# Antibody variants against a Ruminococcus DUF4314 domain protein

The surface this antibody Fv covered on its target, a DUF4314 domain-containing protein from Ruminococcus, was mostly loops. One placed acidic side chains beside a proline and an arginine, while a glycine-containing stretch offered backbone for hydrogen bonding. All structures and outcomes here were computed, and none was measured in an experiment.

Target sequence: MRITSRNEVESYRSRYPAGTRICCDCMSDDPRPVPPGTTGTVIGVDDMCSIMVSWDNGQGLSLVPGVDSFHVISQEENISESPDMGMQL

Starting design: VH: DVQLVESGGGLVQPGGSRKLSCSASGFTFSNSYFHWVRQAPEKGLEWVAYISLDGSSKYYADTVKGRFTISRDDPKNTLFLQMTSLRSEDTAMYYCVREYRGPGDTDDYFWGQGTTLTVSS VL: DIVMTQATSSVPVTPGESVSISCRSSKSLLSSRGINYLYWFLQRPGQSPQLLIYRASNRASGVPDRFSGSGSGTAFTLTISRLEAEDVGVYYCMQDLQPPITFGAGTKLELK

In silico complex, binder last:
Amino acid sequence: MRITSRNEVESYRSRYPAGTRICCDCMSDDPRPVPPGTTGTVIGVDDMCSIMVSWDNGQGLSLVPGVDSFHVISQEENISESPDMGMQL
Amino acid sequence: DVQLVESGGGLVQPGGSRKLSCSASGFTFSNSYFHWVRQAPEKGLEWVAYISLDGSSKYYADTVKGRFTISRDDPKNTLFLQMTSLRSEDTAMYYCVREYRGPGDTDDYFWGQGTTLTVSS
Amino acid sequence: DIVMTQATSSVPVTPGESVSISCRSSKSLLSSRGINYLYWFLQRPGQSPQLLIYRASNRASGVPDRFSGSGSGTAFTLTISRLEAEDVGVYYCMQDLQPPITFGAGTKLELK
Repeated sequence: MRITSRNEVESYRSRYPAGTRICCDCMSDDPRPVPPGTTGTVIGVDDMCSIMVSWDNGQGLSLVPGVDSFHVISQEENISESPDMGMQL
Repeated sequence: DVQLVESGGGLVQPGGSRKLSCSASGFTFSNSYFHWVRQAPEKGLEWVAYISLDGSSKYYADTVKGRFTISRDDPKNTLFLQMTSLRSEDTAMYYCVREYRGPGDTDDYFWGQGTTLTVSS
Repeated sequence: DIVMTQATSSVPVTPGESVSISCRSSKSLLSSRGINYLYWFLQRPGQSPQLLIYRASNRASGVPDRFSGSGSGTAFTLTISRLEAEDVGVYYCMQDLQPPITFGAGTKLELK
């Protein structure tokens, strides 16, 4: 069970606003984890401090701080674009 | 309009082979996981296999391991199940199932209408 | 393998009543990510299964709000408030925490 407070949630929302470009480094304890190196765009932070992401590979799994490893992609990448998800056949 | 249409069932003798197909439309094929799930007559649901987004990971139920092969042809929007060494216990309705894990932590499992395989002498 | 148990195989029902269906797993379905990998499906007579509830408590798109899921870990409940005649069929719970993916044996709702 994750412990969350309003201050903690607001801190995460300030650090990871919608539009932030982010990279998954390691996601575990999920049957279909986002592979390491996958990039995506933050769509928000929920009340449990999970970071909701629209991944470039089409997945929508949230990142869980303290469980998953990730890093924000540079500020220039954060403001330049959200990649089109051109994974259609 | 999401569609999954299974085909390739029918009557097969024990020991025979059969390849099931699942044609998909109305969604992005490459961002989906796919499963085969079967249901023997008047029985419950039994998971058979699944295949990952890029086809690199495949998993099988012990009851079919070594006899069945799941595969996908993304340019043709088609999922396959190659079955060999068929047994009477493989008689079932076979469903193609799309698993999509979408933005905002939404999951979907969409099922086709199924194709019936009967293994009988 | 994770064993999924639906102890009740059949429940006679009357439209308008509330009904609860139980599902238990032999292993906790709650991950360290805070997700319960528990899913509910309805198979109406002559139809393929339809997703009702994903991740224990979230209604799938298009599913009426009279369907709700609850529970965590090893014990889960699907509740149908103000049941309608179209809600008859077989309800299956499924775990997707780890392969092999497994289903409960099903609970059939049928009109009295």

H: and L: mark the binder's heavy and light chains, and residues without a prefix are the target's. Numbering is sequential along each chain.

At the start, target R32 lay against H:Y33, H:Y50 and H:R101 and formed salt bridges with H:E99 and L:D96. L:S32, L:R33 and L:Y37 met the acidic pair D29 and D30, while CDR-H3 hydrogen-bonded to G60 and S62. Each variant was built on, and compared with, the running best.

## H:R101->T

With H:R101->T, predicted binding was essentially unchanged. This CDR-H3 arginine had formed a salt bridge with D30 but also crowded the like-charged R32. Threonine gave up both, kept the backbone hydrogen bond to G60 and leaned on L61. The lost attraction and relieved repulsion may have cancelled, and the starting design stayed.

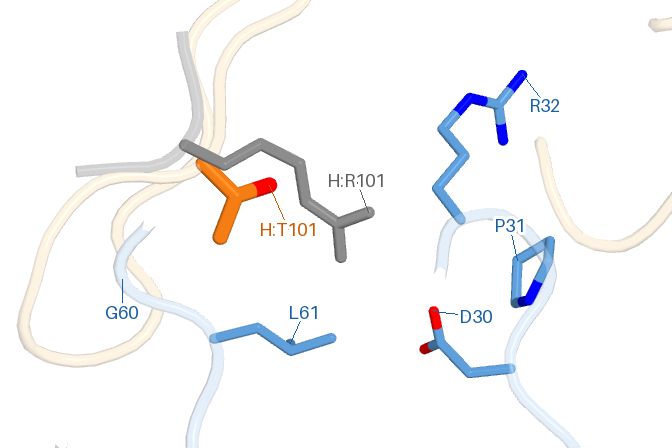
H:R101->T near D30, R32, G60 and L61, with the old side chain gray, the new one orange and target residues blue. Dashes in these pictures mark polar contacts in a single prediction; the text follows the consensus of the predictions, so the two can differ.

## H:Y33->Q and L:R33->S

The pair H:Y33->Q and L:R33->S ranked far worse. The CDR-H1 tyrosine had rested against R32, and the CDR-L1 arginine had paired with D30 and D68 while hydrogen-bonding to the S62 backbone. The variant could not be placed reliably, and losing either the ring or the charge could have been responsible.

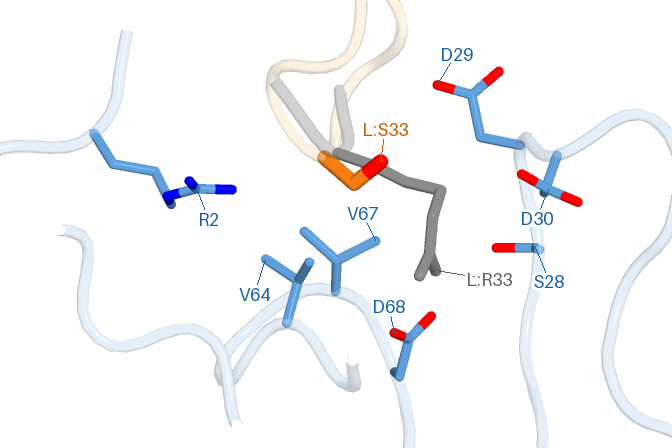
L:R33->S laid onto the earlier design's pose, near D29, D30 and D68.

## L:S31->N and L:R33->Y

Combining L:S31->N with L:R33->Y in CDR-L1 was expected to reduce affinity sharply. L:S31 had only grazed D29, so the arginine's lost salt bridges were the likelier cause, since tyrosine brings no positive charge to the aspartates. The binding geometry was too uncertain to check.

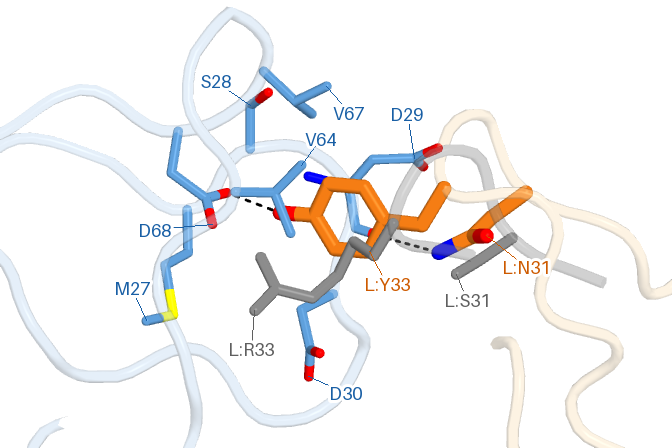
L:S31->N and L:R33->Y beside D29, D30 and D68.

## H:N31->H and H:E99->D

Together, H:N31->H and H:E99->D outperformed the starting design in silico. In CDR-H1, histidine reached N57 as well as G58, which asparagine had already covered. In CDR-H3, the shorter aspartate kept the salt bridge to R32, and H:D105 gained a backbone hydrogen bond to G60. Neither swap could be credited alone, and both entered the running best.

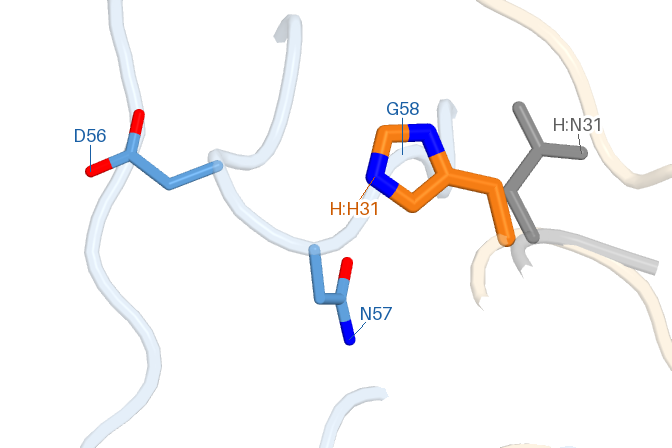
H:N31->H next to D56, N57 and G58.

## H:H31->L and L:I101->D

A much weaker binder was expected from H:H31->L with L:I101->D. Leucine retained G58 but lost N57. The new CDR-L3 aspartate turned a glancing contact with R32 into a salt bridge, yet L:D96 lost its own. Perhaps the acids competed for an arginine that was already well served, though the leucine may share the blame.

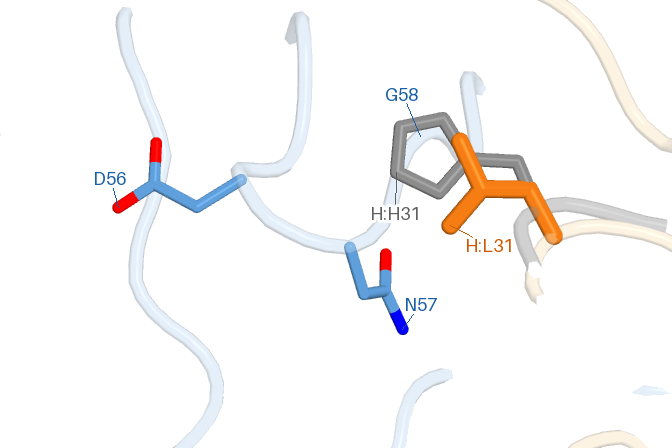
H:H31->L alongside D56, N57 and G58.

## H:S52->N

H:S52->N ranked about level with the running best and was not kept. Neither serine nor asparagine held a lasting target contact from this CDR-H2 position, so little was at stake.

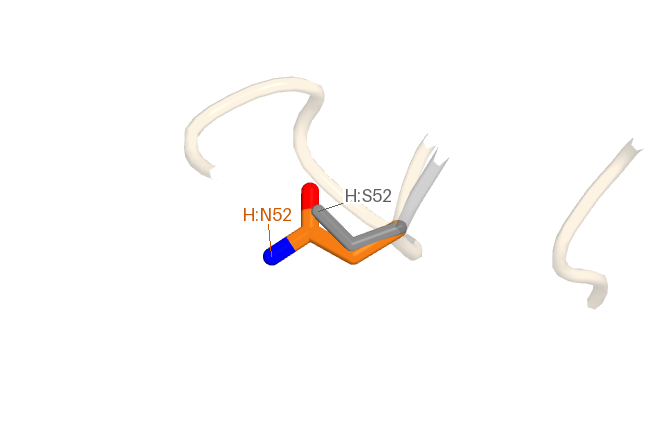
H:S52->N, with no target residue close enough to draw.

## H:H31->K and H:L53->N

Predicted binding was reduced by H:H31->K plus H:L53->N. Lysine covered G58 but not N57. In CDR-H2, leucine had lain against Q59, whereas asparagine only brushed N57 and Q59. H:D99 also stopped packing against R32, so a generally looser fit may explain the decline.

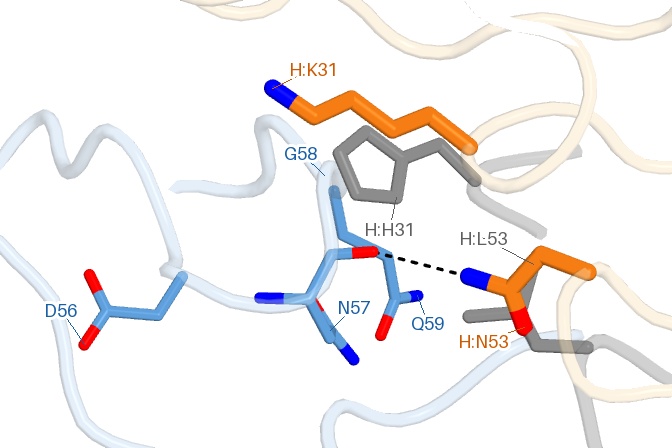
H:H31->K and H:L53->N near N57, G58 and Q59.

## H:H31->K and H:G102->L

The variant carrying H:H31->K and H:G102->L underperformed in silico. Lysine again missed N57, and the CDR-H3 leucine, like the glycine before it, scarcely reached G60. H:L53 picked up N57, but packing was lost between H:D99 and R32 and between L:R33 and V64. The repeated pattern cast suspicion on lysine without isolating it.

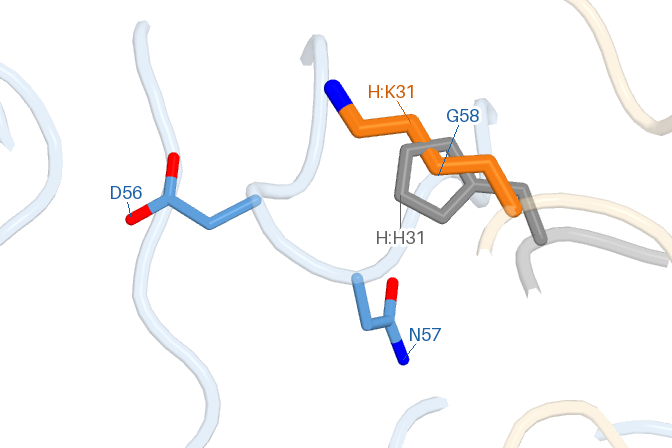
H:H31->K beside D56, N57 and G58.

## H:P103->Y and L:R33->F

Making H:P103->Y alongside L:R33->F gave a far worse ranking. The CDR-H3 proline had only skimmed I43 and G60, while phenylalanine could replace none of the arginine's polar bonds. No dependable binding mode emerged, so trouble from the bulky tyrosine could not be excluded.

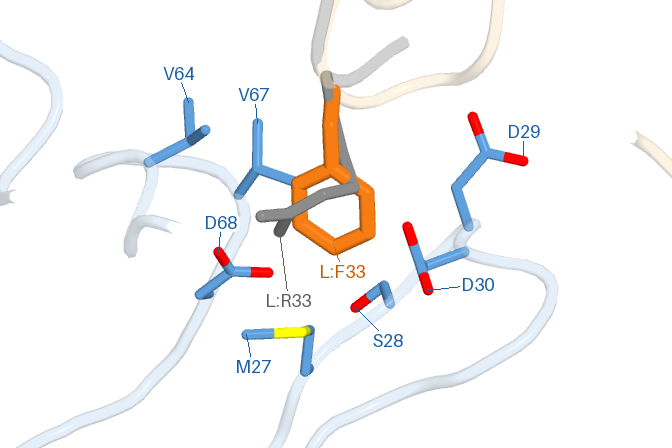
L:R33->F superimposed on the earlier design's pose, near D30, V64 and D68.

## H:H31->Y and L:R55->S

H:H31->Y with L:R55->S left expected affinity about where it was. Tyrosine covered N57 and G58 as histidine had, suggesting that another flat ring could serve. The CDR-L2 serine gave up only a faint contact with L61, and H:D105 lost its backbone bond to G60. Neither swap was retained.

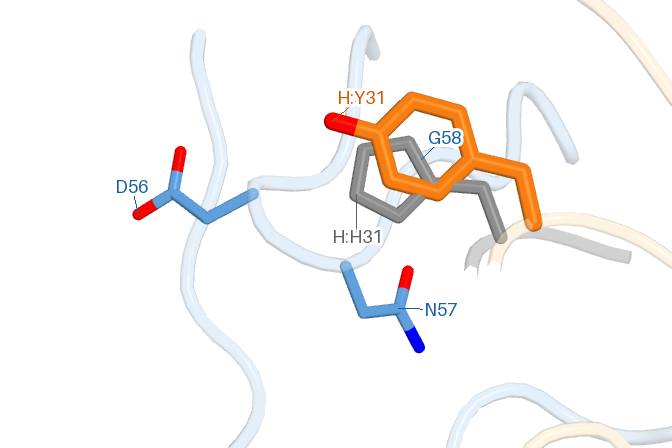
H:H31->Y against D56, N57 and G58.

## H:H31->L and L:R33->M

Predicted binding fell steeply with H:H31->L and L:R33->M, and the complex could not be modelled with confidence. Methionine is long and flexible like arginine but cannot pair with D30 or D68, hinting that reach alone was insufficient. Leucine, which removed the ring over N57 and G58, had also appeared in an earlier large drop.

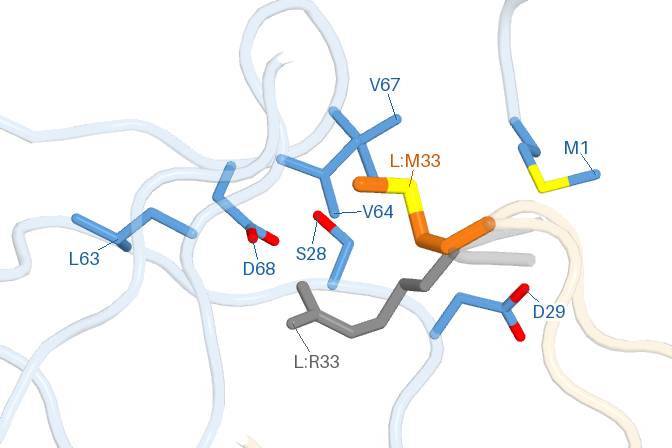
L:R33->M overlaid on the earlier design's pose, near D29, V64 and D68.

## H:Y33->F

The single swap H:Y33->F was expected to enhance affinity. Phenylalanine stayed against R32 and added Q59, while H:L53 gained contact with N57. An aromatic face suits arginine's flat, charged end, and dropping the hydroxyl may have let the ring settle more snugly. This became the running best.

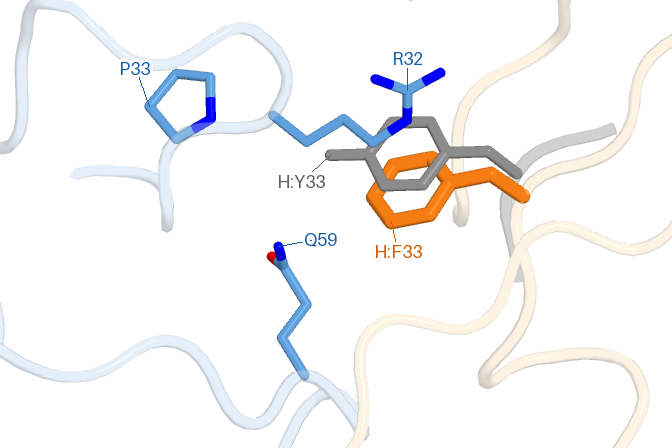
H:Y33->F among R32, P33 and Q59.

## H:H31->N and H:R101->F

Pairing H:H31->N with H:R101->F underperformed badly in silico. The first swap restored the starting asparagine, and the second put a rigid ring where arginine had lain against R32 and bonded to the G60 backbone. Without a trustworthy structure, the contacts offered no explanation.

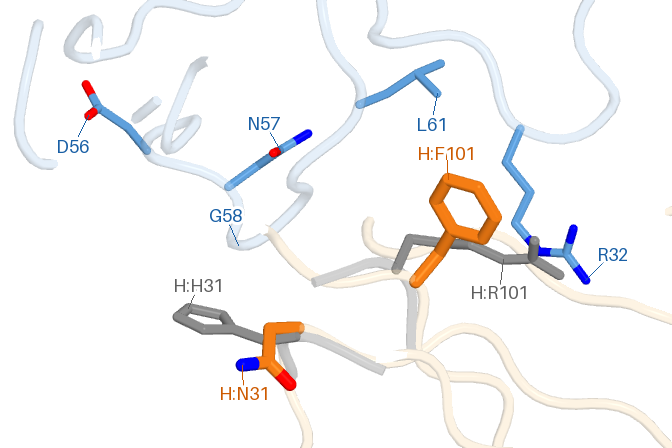
H:H31->N and H:R101->F near R32, N57, G58 and L61.

## H:H31->K and H:R101->F

H:H31->K with H:R101->F was also expected to be a far weaker binder, and its placement was uncertain. Asparagine and lysine at H:31 had both allowed a defined complex before, which pointed toward the shared phenylalanine. Since threonine had been tolerated at H:101, ring shape seemed a likelier problem than lost charge.

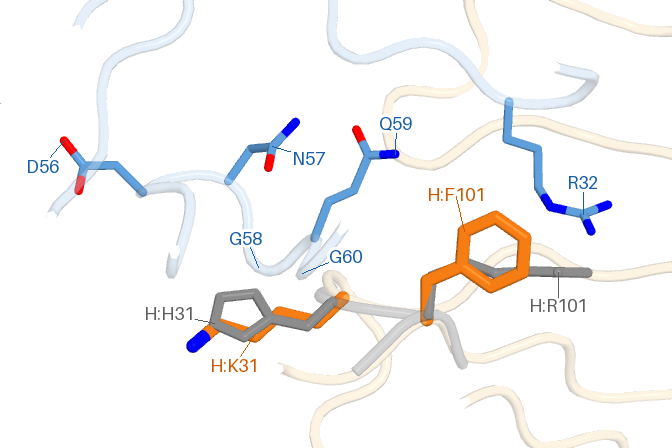
H:H31->K and H:R101->F around R32, G58, Q59 and G60.

## H:Y100->H

After H:Y100->H, the ranking hardly moved. This CDR-H3 tyrosine had just grazed G58, and histidine hydrogen-bonded to its backbone. Meanwhile L:R33 lost its salt bridge with D30 and its contact with V64, possibly offsetting the gain. Tyrosine stayed.

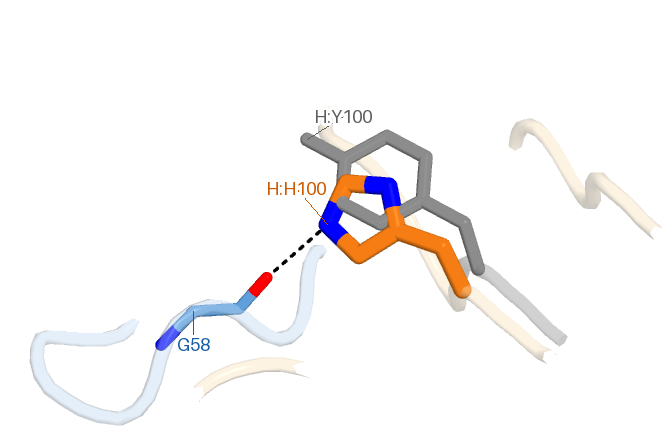
H:Y100->H next to G58.

## H:H31->F

H:H31->F performed on a par with the running best in silico and was not adopted. Phenylalanine covered N57 and G58 just as histidine did, so the flat shape seemed to matter more than the ring nitrogens.

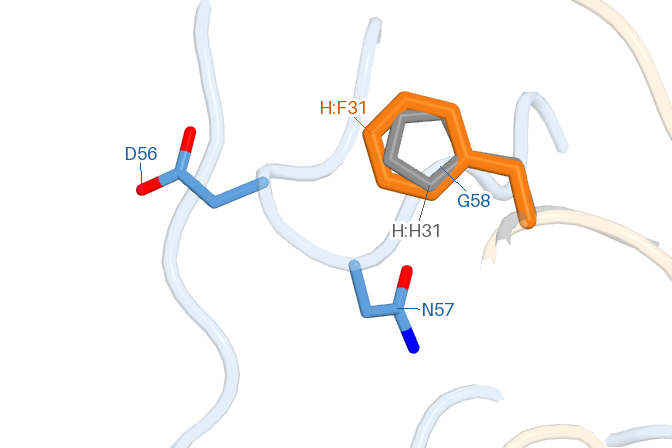
H:H31->F beside D56, N57 and G58.

## H:S57->E and H:P103->I

Predicted binding improved with H:S57->E and H:P103->I. In CDR-H2, neither serine nor glutamate held onto the target. Isoleucine, however, settled against I43 and S54 in the target's strands, where proline had barely reached I43. That added hydrophobic contact was the likelier cause, although the swaps were not separated. Both were carried forward.

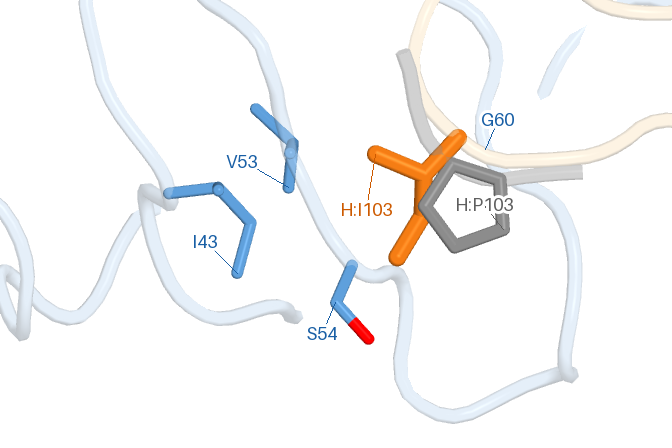
H:P103->I near I43, V53, S54 and G60.

## L:Y37->R

L:Y37->R ranked worse and was dropped. The CDR-L1 tyrosine had hydrogen-bonded to D30 and rested on D30 and P31. Arginine kept P31 and made a salt bridge with D30, but brought positive charge close to R32. That repulsion and the missing ring probably outweighed the new pairing.

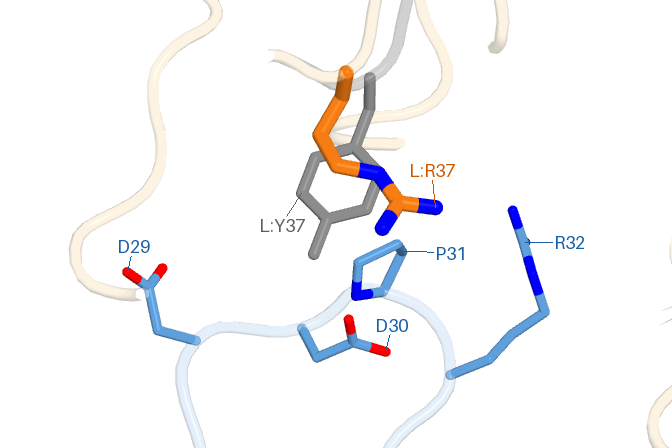
L:Y37->R facing D29, D30, P31 and R32.

## The overall best

The best design combined H:N31->H, H:Y33->F, H:S57->E, H:E99->D and H:P103->I with the original light chain. It ranked far better than the start, and its interface was predicted with confidence.

Final design: VH: DVQLVESGGGLVQPGGSRKLSCSASGFTFSHSFFHWVRQAPEKGLEWVAYISLDGSEKYYADTVKGRFTISRDDPKNTLFLQMTSLRSEDTAMYYCVRDYRGIGDTDDYFWGQGTTLTVSS VL: DIVMTQATSSVPVTPGESVSISCRSSKSLLSSRGINYLYWFLQRPGQSPQLLIYRASNRASGVPDRFSGSGSGTAFTLTISRLEAEDVGVYYCMQDLQPPITFGAGTKLELK

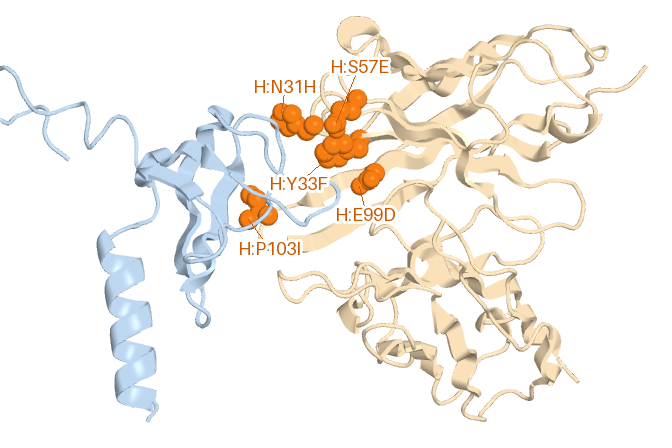
The final complex, with the target pale blue, the binder pale orange and side chains that differ from the start as orange spheres.

## What this target wants from a binder

The predictions favored surrounding R32 with aromatic rings, H:F33 and H:Y50, and with acids, H:D99 and L:D96. On the acidic side they favored L:Y37 against D30 and P31, L:S32 bonding to D29, and arginine at L:33 reaching D68. Every variant lacking that arginine ranked far worse, though each carried a second swap.

Along N57 to S62, the preferred arrangement had a flat ring at H:31, leucine at H:53, and hydrogen bonds from the H:101 backbone and H:D105. A branched hydrophobic side chain at H:103 appeared to suit I43.

The models argued against arginine at L:37 and, from paired swaps only, against an extra acid at L:101, phenylalanine at H:101, and lysine or leucine at H:31. With opposite charges so close together on this target, adding a salt bridge did not by itself improve predicted binding.